Scientist: The target is a haloacid dehalogenase superfamily enzyme of subfamily IA, and the binder is an 88-residue minibinder.

Target sequence: MRYDALVFDNDGVLTTPTELTVLERAMATAFERVGVAEPPAAHVETLIGPTVDGLQSVARTHQVDPHDLWAAREEAAIDAQLEAIRAGEKRLYDDVSTITDLSVPRAIVSNNQHETIGNIVEHFELDGFDPWIGREPTLEGIRRKKPRPYYIEQAVEALDASNPLYVGDSHKDITAAHAAGIDAAFVRRPHREGYQLETDPTHELSSLDRLASLVSSE

Starting binder: KLEYLTRKQLKEEAERFFEENSDDDDLLEQFLEVLDSEVSSDDDINIDFAQLRKIIRKLLEKVDDEDEELVEEFKQAVKKKYKFYVSD

Predicted starting complex, target first:
Amino acid sequence: MRYDALVFDNDGVLTTPTELTVLERAMATAFERVGVAEPPAAHVETLIGPTVDGLQSVARTHQVDPHDLWAAREEAAIDAQLEAIRAGEKRLYDDVSTITDLSVPRAIVSNNQHETIGNIVEHFELDGFDPWIGREPTLEGIRRKKPRPYYIEQAVEALDASNPLYVGDSHKDITAAHAAGIDAAFVRRPHREGYQLETDPTHELSSLDRLASLVSSE
Amino acid sequence: KLEYLTRKQLKEEAERFFEENSDDDDLLEQFLEVLDSEVSSDDDINIDFAQLRKIIRKLLEKVDDEDEELVEEFKQAVKKKYKFYVSD
């Protein structure tokens, strides 16, 4: 038997990733909302690619509550990404149409915010992906994100799948899937030209249309 | 802005930037050591923002305190010239 369910990353797999400048402006807004007018570029960058320790250090430096800073960060990033989606700056990949006709169940698991994934599903009419899971908007969400298997395990459980395949575009995806005990496919998008994988995926794909041969023969 | 940063382009940017802004050849050599340790020698490898941040962080661990501002200026110059995307 081939795979009986598919679990997809979003950024770099279903939609194009978000431009850095979009998130930099969102971080400036987040800092302003908590009373920090001119944060260092490095602190902006820390909020874009956070660890809990990094967030706590930035918050301590600016004498703000890290939970307040993170909440402001999440709200600003959700709003900015929705604007980018509505403006056509963050787009669905053309080959997503090839997977909506497959007979196996499909889910989304992304390190992007849960609300952003909900906005993407609504805007691009991806109702056939169930469940769709993004990162919780809390400090615990930062701890749980890929390469940890936590959110993938939740999706697999919800799908009640015997042999799911995770589809991602980074080594974090491969690591998280293997930690969850499932196979991983790597989709080599243009932004991943020459990208080095630290672990070997079960499959490497140039396009999502290749998934049909991995599931549909059953 | 240029669409993607490659390993070759990052190396060339570092050569230009550190040779123009530092009298100390050690800084460029330290950068190249980090680049070689973090990224394979394939000139066409795309370097995403997370990789750039990691390279810069490791360089900052090597350099003297007085060079830290110049290293940060280099990162910002690269960010200004090339497009980056964030993919979780």
């Amino acid at each position: 038997m081939r795979y009986d369910a598919l679990v997809f990353d979003n950024d770099g797999v279903l939609t194009t990733p978000t431009e850095l400048t979009v998130l930099e402006r969102a971080m400036a807004t987040a800092f302003e909302r908590v009373g920090v007018a001119e944060p260092p570029a490095a602190h902006v960058e820390t909020l874009i690619g956070p660890t809990v320790d990094g967030l706590q250090s930035v918050a301590r430096t600016h004498q703000v509550d890290p939970h307040d800073l993170w909440a402001a960060r999440e709200e600003a990033a959700i709003d900015a990404q929705l604007e980018a989606i509505r403006a056509g700056e963050k787009r669905l990949y053309d080959d997503v149409s090839t997977i909506t006709d497959l007979s196996v169940p499909r889910a989304i698991v992304s390190n992007n915010q849960h609300e952003t994934i909900g906005n993407i599903v609504e805007h691009f009419e991806l109702d056939g992906f169930d469940p769709w899971i993004g990162r919780e908007p809390t400090l615990e969400g930062i701890r749980r994100k890929k390469p940890r298997p936590y959110y993938i395990e939740q999706a697999v459980e919800a799908l009640d799948a015997s042999n799911p395949l995770y589809v991602g575009d980074s080594h974090k995806d491969i690591t998280a899937a293997h930690a969850a005990g499932i196979d991983a496919a790597f989709v080599r998008r243009p932004h991943r030209e020459g990208y080095q994988l630290e672990t070997d995926p079960t499959h490497e794909l140039s396009s999502l249309d290749r998934l049909a041969s991995l599931v549909s023969s059953e | 802005k240029l669409e993607y940063l490659t390993r070759k382009q990052l190396k060339e940017e570092a050569e230009r930037f550190f040779e123009e802004n530092s009298d100390d050849d050690d800084l460029l050599e330290q950068f190249l050591e980090v680049l070689d340790s973090e990224v394979s020698s394939d000139d066409d490898i795309n370097i995403d923002f997370a990789q750039l941040r990691k390279i810069i962080r490791k360089l900052l661990e090597k350099v003297d305190d007085e060079d830290e501002e110049l290293v940060e200026e280099f990162k910002q110059a690269v960010k200004k010239k090339y497009k980056f995307y964030v993919s979780d």

Where do they meet?

Colleague: The binder's C-terminal tail runs along target residues Pro17 to Leu20 and reaches Asp11 and Asn111. Its third and fourth helices face the target's Leu20, Glu24 and Glu45, while its loops meet the target stretch beginning at Pro190. All structures and effects here come from comparing predicted interfaces, with nothing measured.

Scientist: The starting binder is our incumbent, the design to beat. Its Tyr4 rests against the target's Pro190 and His191. What does Tyr4→Met do?

Colleague: Predicted binding is essentially unchanged, so Tyr4 stays. Methionine keeps the His191 contact and gives up Pro190, suggesting that this loop position does not depend on an aromatic ring.

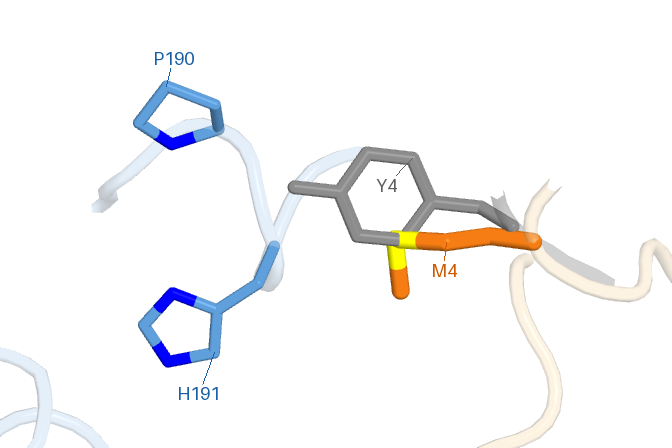
Tyr4→Met is shown with the old side chain gray, the new one orange, and target residues Pro190 and His191 blue. In every panel, a dashed line is a polar contact in that particular model; the discussion ignores those that don't recur across predictions.

Scientist: What about Ser41→Asp/Asp88→Phe? Ser41 has no lasting target contact, and the terminal Asp88 touches the target's Asn111 and hydrogen-bonds to it through the backbone.

Colleague: This candidate is predicted to boost binding and becomes the incumbent. Phe88 lies against the target's Leu23, Gln81, Asn111 and Asn112, with its backbone bonded to Lys172. The ring plausibly fills space that aspartate leaves open. Asp41 finds no partner, though the effects of the two mutations cannot be separated.

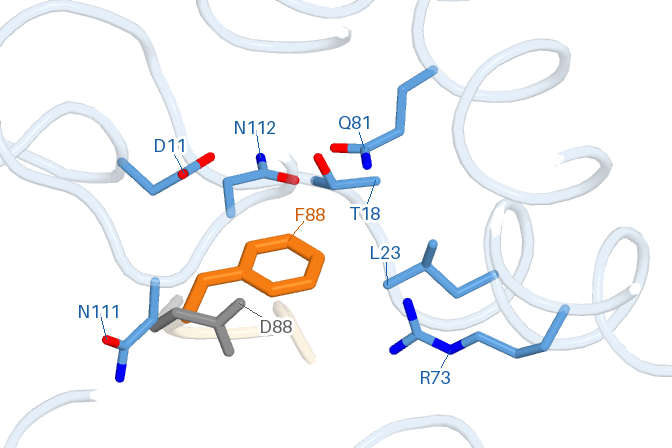
Asp88→Phe is shown among target residues including Leu23, Gln81, Asn111 and Asn112.

Scientist: Consider Phe49→Tyr/Val86→Thr. In the third helix, Phe49 touches the target's Leu20 and Glu45; in the tail, Val86 touches its Leu20, Leu23 and Ile48.

Colleague: The pair is predicted to diminish binding sharply. Tyr49 keeps Leu20 and hydrogen-bonds to Glu45, while the binder's Arg53 and Gln76 lose contacts with that glutamate. Thr86 retains a backbone bond to the target's Thr18, but of the hydrophobic cluster it keeps only Leu23. Both mutations put a hydroxyl near nonpolar surface, and either could be responsible.

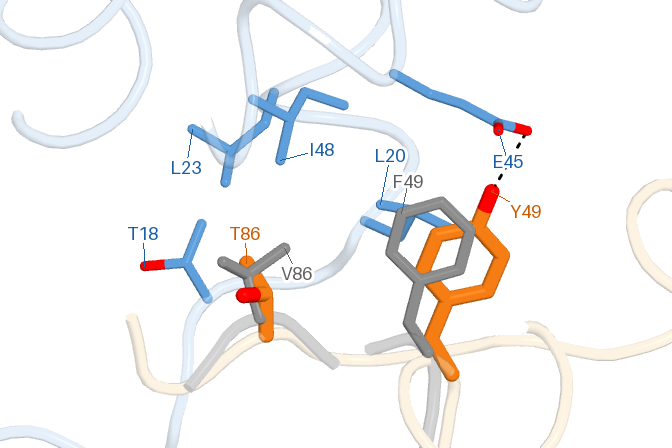
Phe49→Tyr/Val86→Thr is shown with target residues Thr18, Leu20, Leu23, Glu45 and Ile48.

Scientist: Arg53, also in the third helix, leans on the target's Glu45 and hydrogen-bonds to its Gly49 backbone. How does Arg53→Tyr fare?

Colleague: Predicted binding is greatly diminished. The binder cannot be placed reliably, so there are no new contacts to interpret. Losing a flexible, positive side chain beside a glutamate is one possible cause.

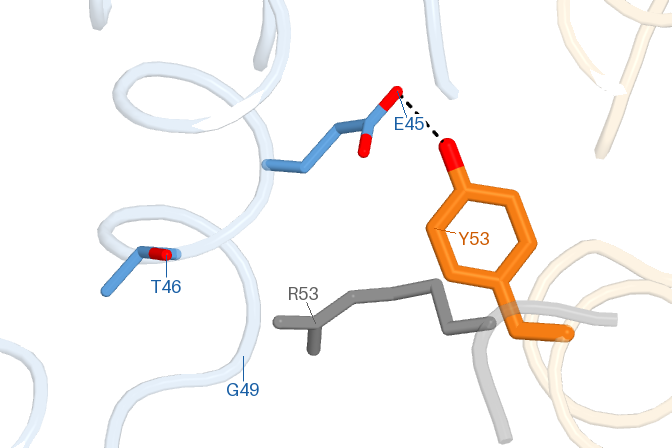
Arg53→Tyr is shown near target residues Glu45, Thr46 and Gly49.

Scientist: And Arg53→Glu/Lys83→Glu? That changes the same arginine along with the tail's Lys83, which forms a salt bridge to the target's Glu19 in the starting complex.

Colleague: It is predicted to diminish binding severely, and the binder's position is again uncertain. Both charge reversals put an acid near a target acid, so repulsion is a reasonable guess, with each mutation's share unknown.

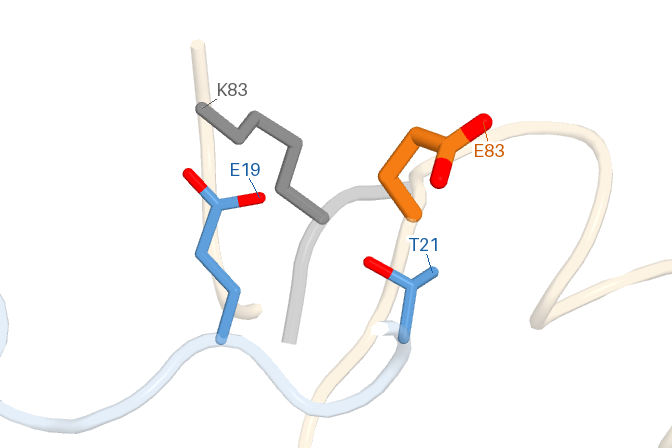
Lys83→Glu is shown near target residues Glu19 and Thr21, with the candidate overlaid on the incumbent's pose.

Scientist: Lys79, in the fourth helix, makes salt bridges to the target's Glu24 and Glu45. What happens with Lys79→Gln?

Colleague: The mutation is predicted to diminish binding. Glutamine hydrogen-bonds to Glu24 but no longer engages Glu45, and the binder's Gln76 loses its bond there too. A neutral amide probably cannot replace a positive charge between acidic side chains.

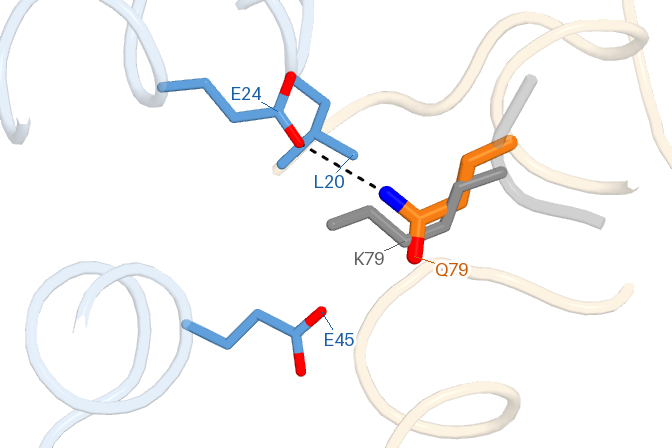
Lys79→Gln is shown with target residues Leu20, Glu24 and Glu45.

Scientist: One helical turn away, Lys75 lies against the target's Glu45 and pairs with its charge. What about Lys75→Gly?

Colleague: Binding is predicted to diminish steeply. Glycine makes no persistent target contact, and new contacts elsewhere, such as a hydrogen bond from binder Ser40 to target Gln196, apparently do not compensate. The missing salt bridge is a likely cause, and glycine may also loosen the helix.

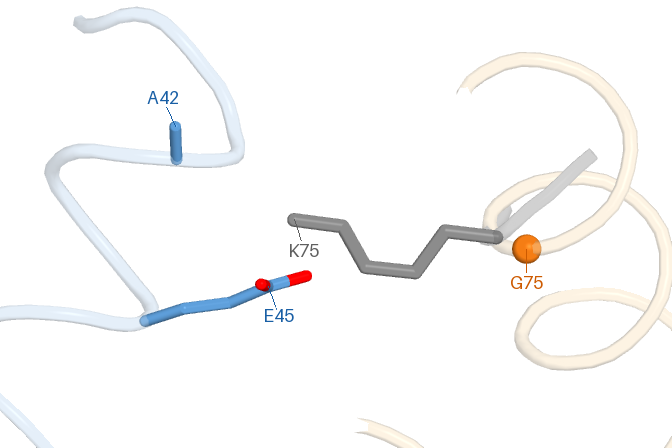
Lys75→Gly is shown beside target residues Ala42 and Glu45.

Scientist: Back at Lys79, which bridges the target's Glu24 and Glu45, what does Lys79→Ile do?

Colleague: It is predicted to diminish binding greatly. Isoleucine only grazes the target's Leu20, Glu24 and Glu45. Like glutamine it lacks the charge, and its side chain cannot hydrogen-bond either, which may explain the larger loss.

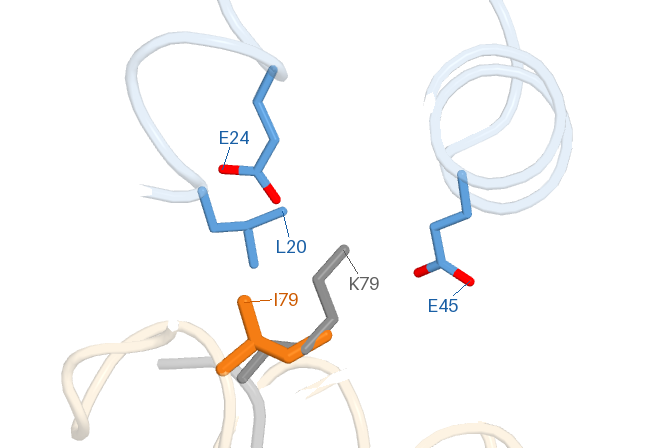
Lys79→Ile is shown facing target residues Leu20, Glu24 and Glu45.

Scientist: Phe49→Met replaces the ring that sits against the target's Leu20 and Glu45. What is the result?

Colleague: Predicted binding is much diminished. Met49 keeps Leu20 but loses Glu45; the binder's Gln76 also lets go of Glu45, and its Val86 parts from target Ile48. Hydrophobic character alone seems insufficient here. The flat, rigid ring may help hold neighboring contacts in place.

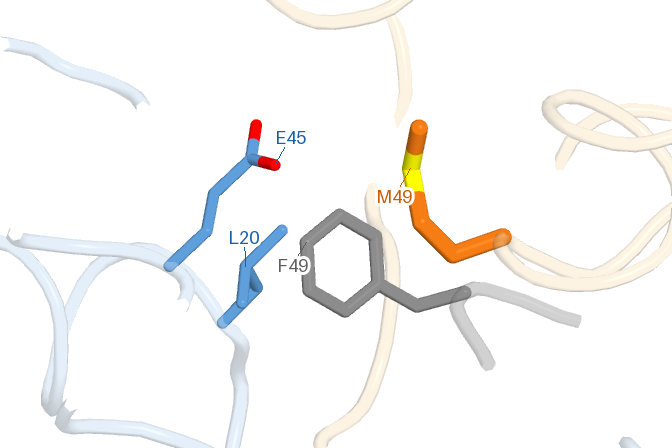
Phe49→Met is shown with target residues Leu20 and Glu45.

Scientist: In the tail, Tyr85 contacts the target's Pro17 and Glu19. How does Tyr85→Val compare?

Colleague: It is predicted to boost binding, and this candidate becomes the incumbent. Val85 keeps those contacts and adds the target's His191. The binder's Phe88 gains contact with target Asp11 and a backbone bond to Asn111, and binder Asn46 pairs backbones with target Gly194, although Ser87 loses its bond to target Lys172. Valine is β-branched and favors an extended backbone, which may seat the tail better.

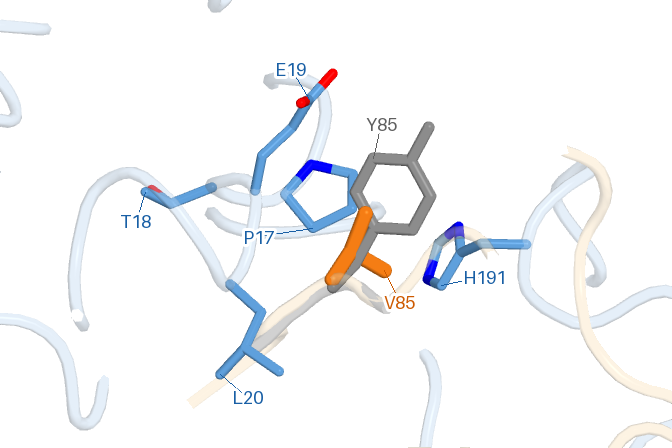
Tyr85→Val is shown with target residues Pro17 to Leu20 and His191.

Scientist: In this incumbent, Arg53 touches the target's Glu45 without the bond to Gly49. What does Arg53→Tyr do here?

Colleague: It is again predicted to diminish binding sharply. Tyr53 does reach Glu45, but the binder's Lys75 loses its close packing there, Gln76 loses its hydrogen bond, and Asn46 loses its backbone bond to target Gly194. Together, the substitutions at position 53 suggest that arginine's charge or flexibility matters beyond simple contact.

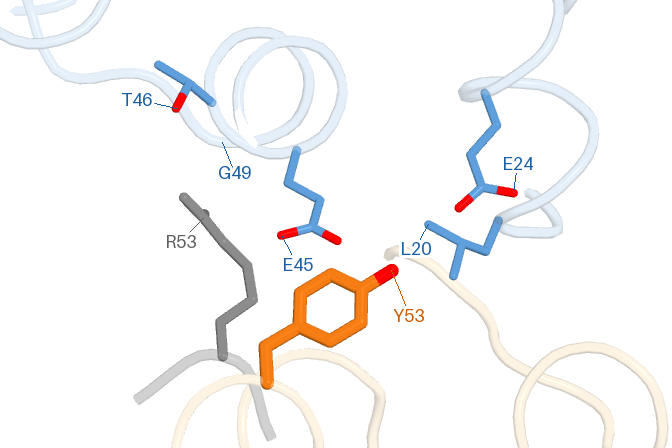
Arg53→Tyr is shown among target residues including Glu24, Glu45 and Gly49.

Scientist: Take Ile45→Gln/Lys75→Met. The binder's loop residue Ile45 touches target Gln196, and Lys75 has its salt bridge to target Glu45.

Colleague: Together they are predicted to diminish binding. Gln45 shifts to the target's Gly194, and Met75 touches Glu45 without pairing charges. The backbone bond between binder Phe84 and target Leu20 also disappears. Losing the charge would fit the Lys75→Gly result, but the loop mutation may contribute.

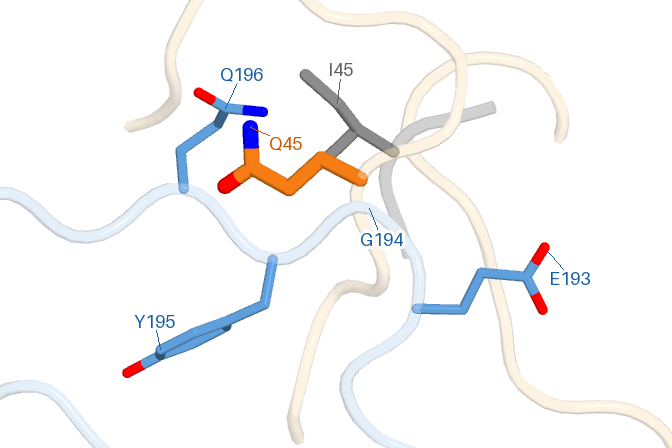
Ile45→Gln is shown beside target residues Glu193 to Gln196.

Scientist: Neither Glu29, in the second helix, nor Ala50, in the third, consistently touches the target. What comes of Glu29→Asp/Ala50→Glu?

Colleague: Predicted binding holds about level, and the incumbent stays. Asp29 remains unengaged, while Glu50 forms a salt bridge to the target's Lys172. That attraction may only repay the cost of pulling the charges out of water.

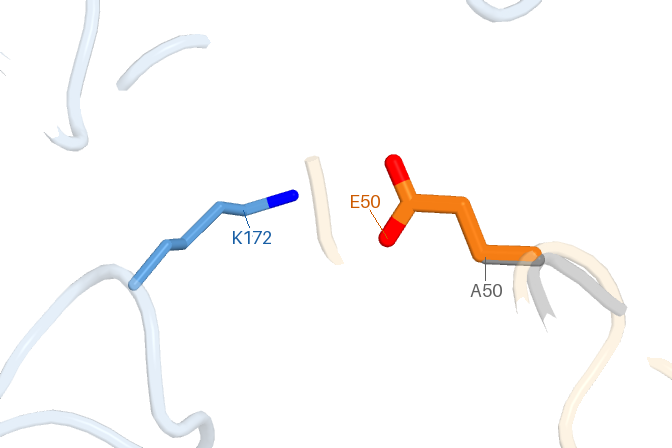
Ala50→Glu is shown with target residue Lys172.

Scientist: And Asp42→Asn/Asp44→Gly? In this binder loop, Asp42 has no regular target partner, and Asp44 just brushes target Gly194.

Colleague: No appreciable change in binding is predicted, so neither is kept. Asn42 stays free and Gly44 still skims Gly194, though the binder's Asn46 loses its backbone bond there. These acidic side chains appear to add little to the interface.

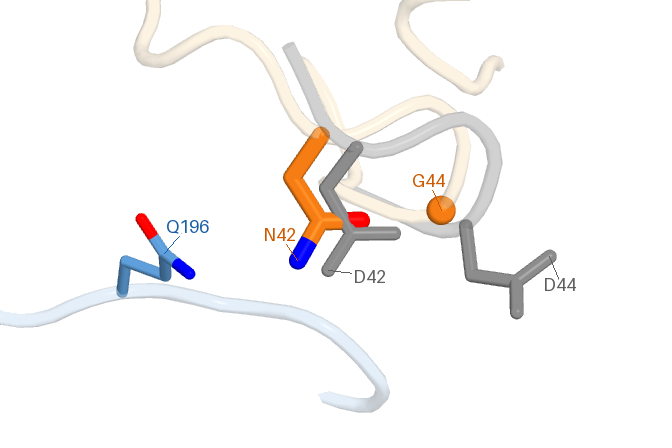
Asp42→Asn/Asp44→Gly is shown near target residue Gln196.

Scientist: What about Ile45→Gln/Phe84→Ile? Ile45 touches target Gln196, while Phe84 meets target Leu20 through both packing and a backbone hydrogen bond.

Colleague: This candidate is predicted to diminish binding. Ile84 preserves both interactions, while Gln45 moves to target Gly194 and binder Asn46 switches its backbone pairing from Gly194 to Glu193. Lys75 also packs less closely against target Glu45. Both candidates containing Ile45→Gln lose ground, which casts suspicion on it, but neither isolates it.

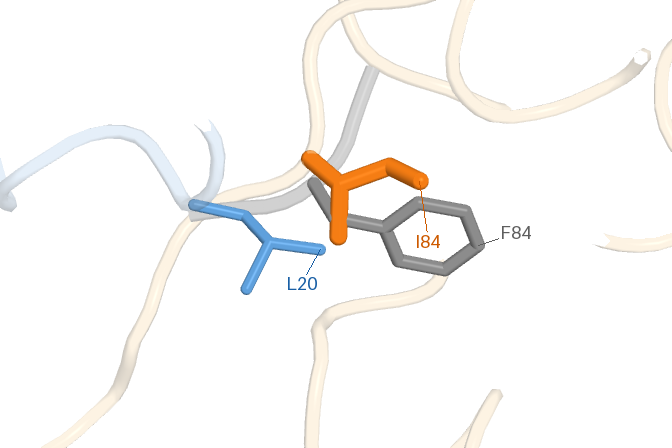
Phe84→Ile is shown against target residue Leu20.

Scientist: Phe88 nestles among the target's Asp11, Leu23, Gln81, Asn111 and Asn112, with backbone bonds to Asn111 and Lys172. What does Phe88→Met do?

Colleague: Binding is predicted to diminish. Methionine keeps Leu23, Gln81 and Asn112 but loses Asp11 and Asn111, and its backbone bonds to target Lys145 instead. The broader ring probably fills this pocket more completely.

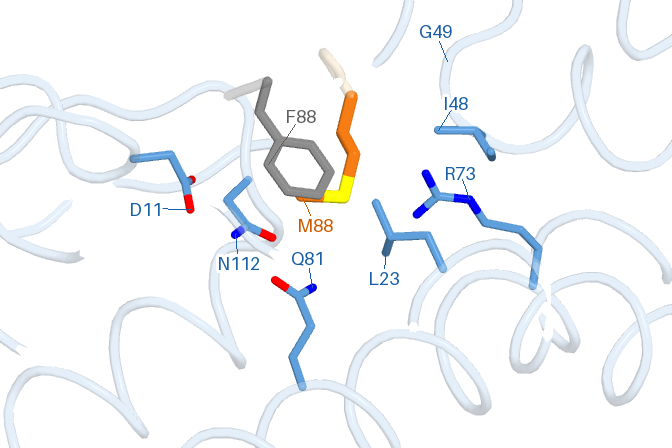
Phe88→Met is shown among target residues including Asp11, Leu23, Gln81 and Asn112.

Scientist: Which design comes out best overall?

Colleague: The incumbent carrying Ser41→Asp/Tyr85→Val/Asp88→Phe, a combination predicted to boost binding greatly over the start, with a confidently modelled interface.

Final binder: KLEYLTRKQLKEEAERFFEENSDDDDLLEQFLEVLDSEVSDDDDINIDFAQLRKIIRKLLEKVDDEDEELVEEFKQAVKKKYKFVVSF

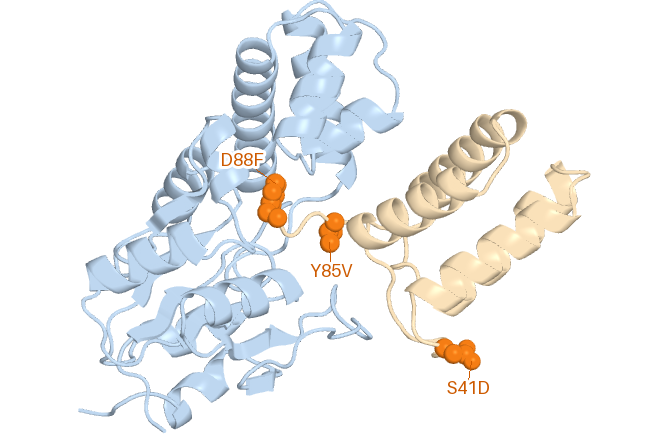
The final complex is shown with the target pale blue, the binder pale orange, and side chains that differ from the start as orange spheres.

Scientist: So what does this target want from a binder?

Colleague: The predictions favor positive side chains around the target's Glu24 and Glu45, supplied by binder Arg53, Lys75 and Lys79, with Phe49 against target Leu20 and Glu45. They also favor a tail that pairs its backbone with target Thr18 and Leu20 through positions 84 and 86. That tail does best with a compact valine at 85, a phenylalanine ring at 88 and, less certainly, a nonpolar valine at 86. Binder Ile45 is probably worth keeping too.

They disfavor removing or reversing those positive charges, replacing Phe49 or Phe88 with methionine, and adding hydroxyls at 49 and 86 together. The mutations tried at binder positions 4, 29, 42, 44 and 50 make little predicted difference, even when a new salt bridge appears.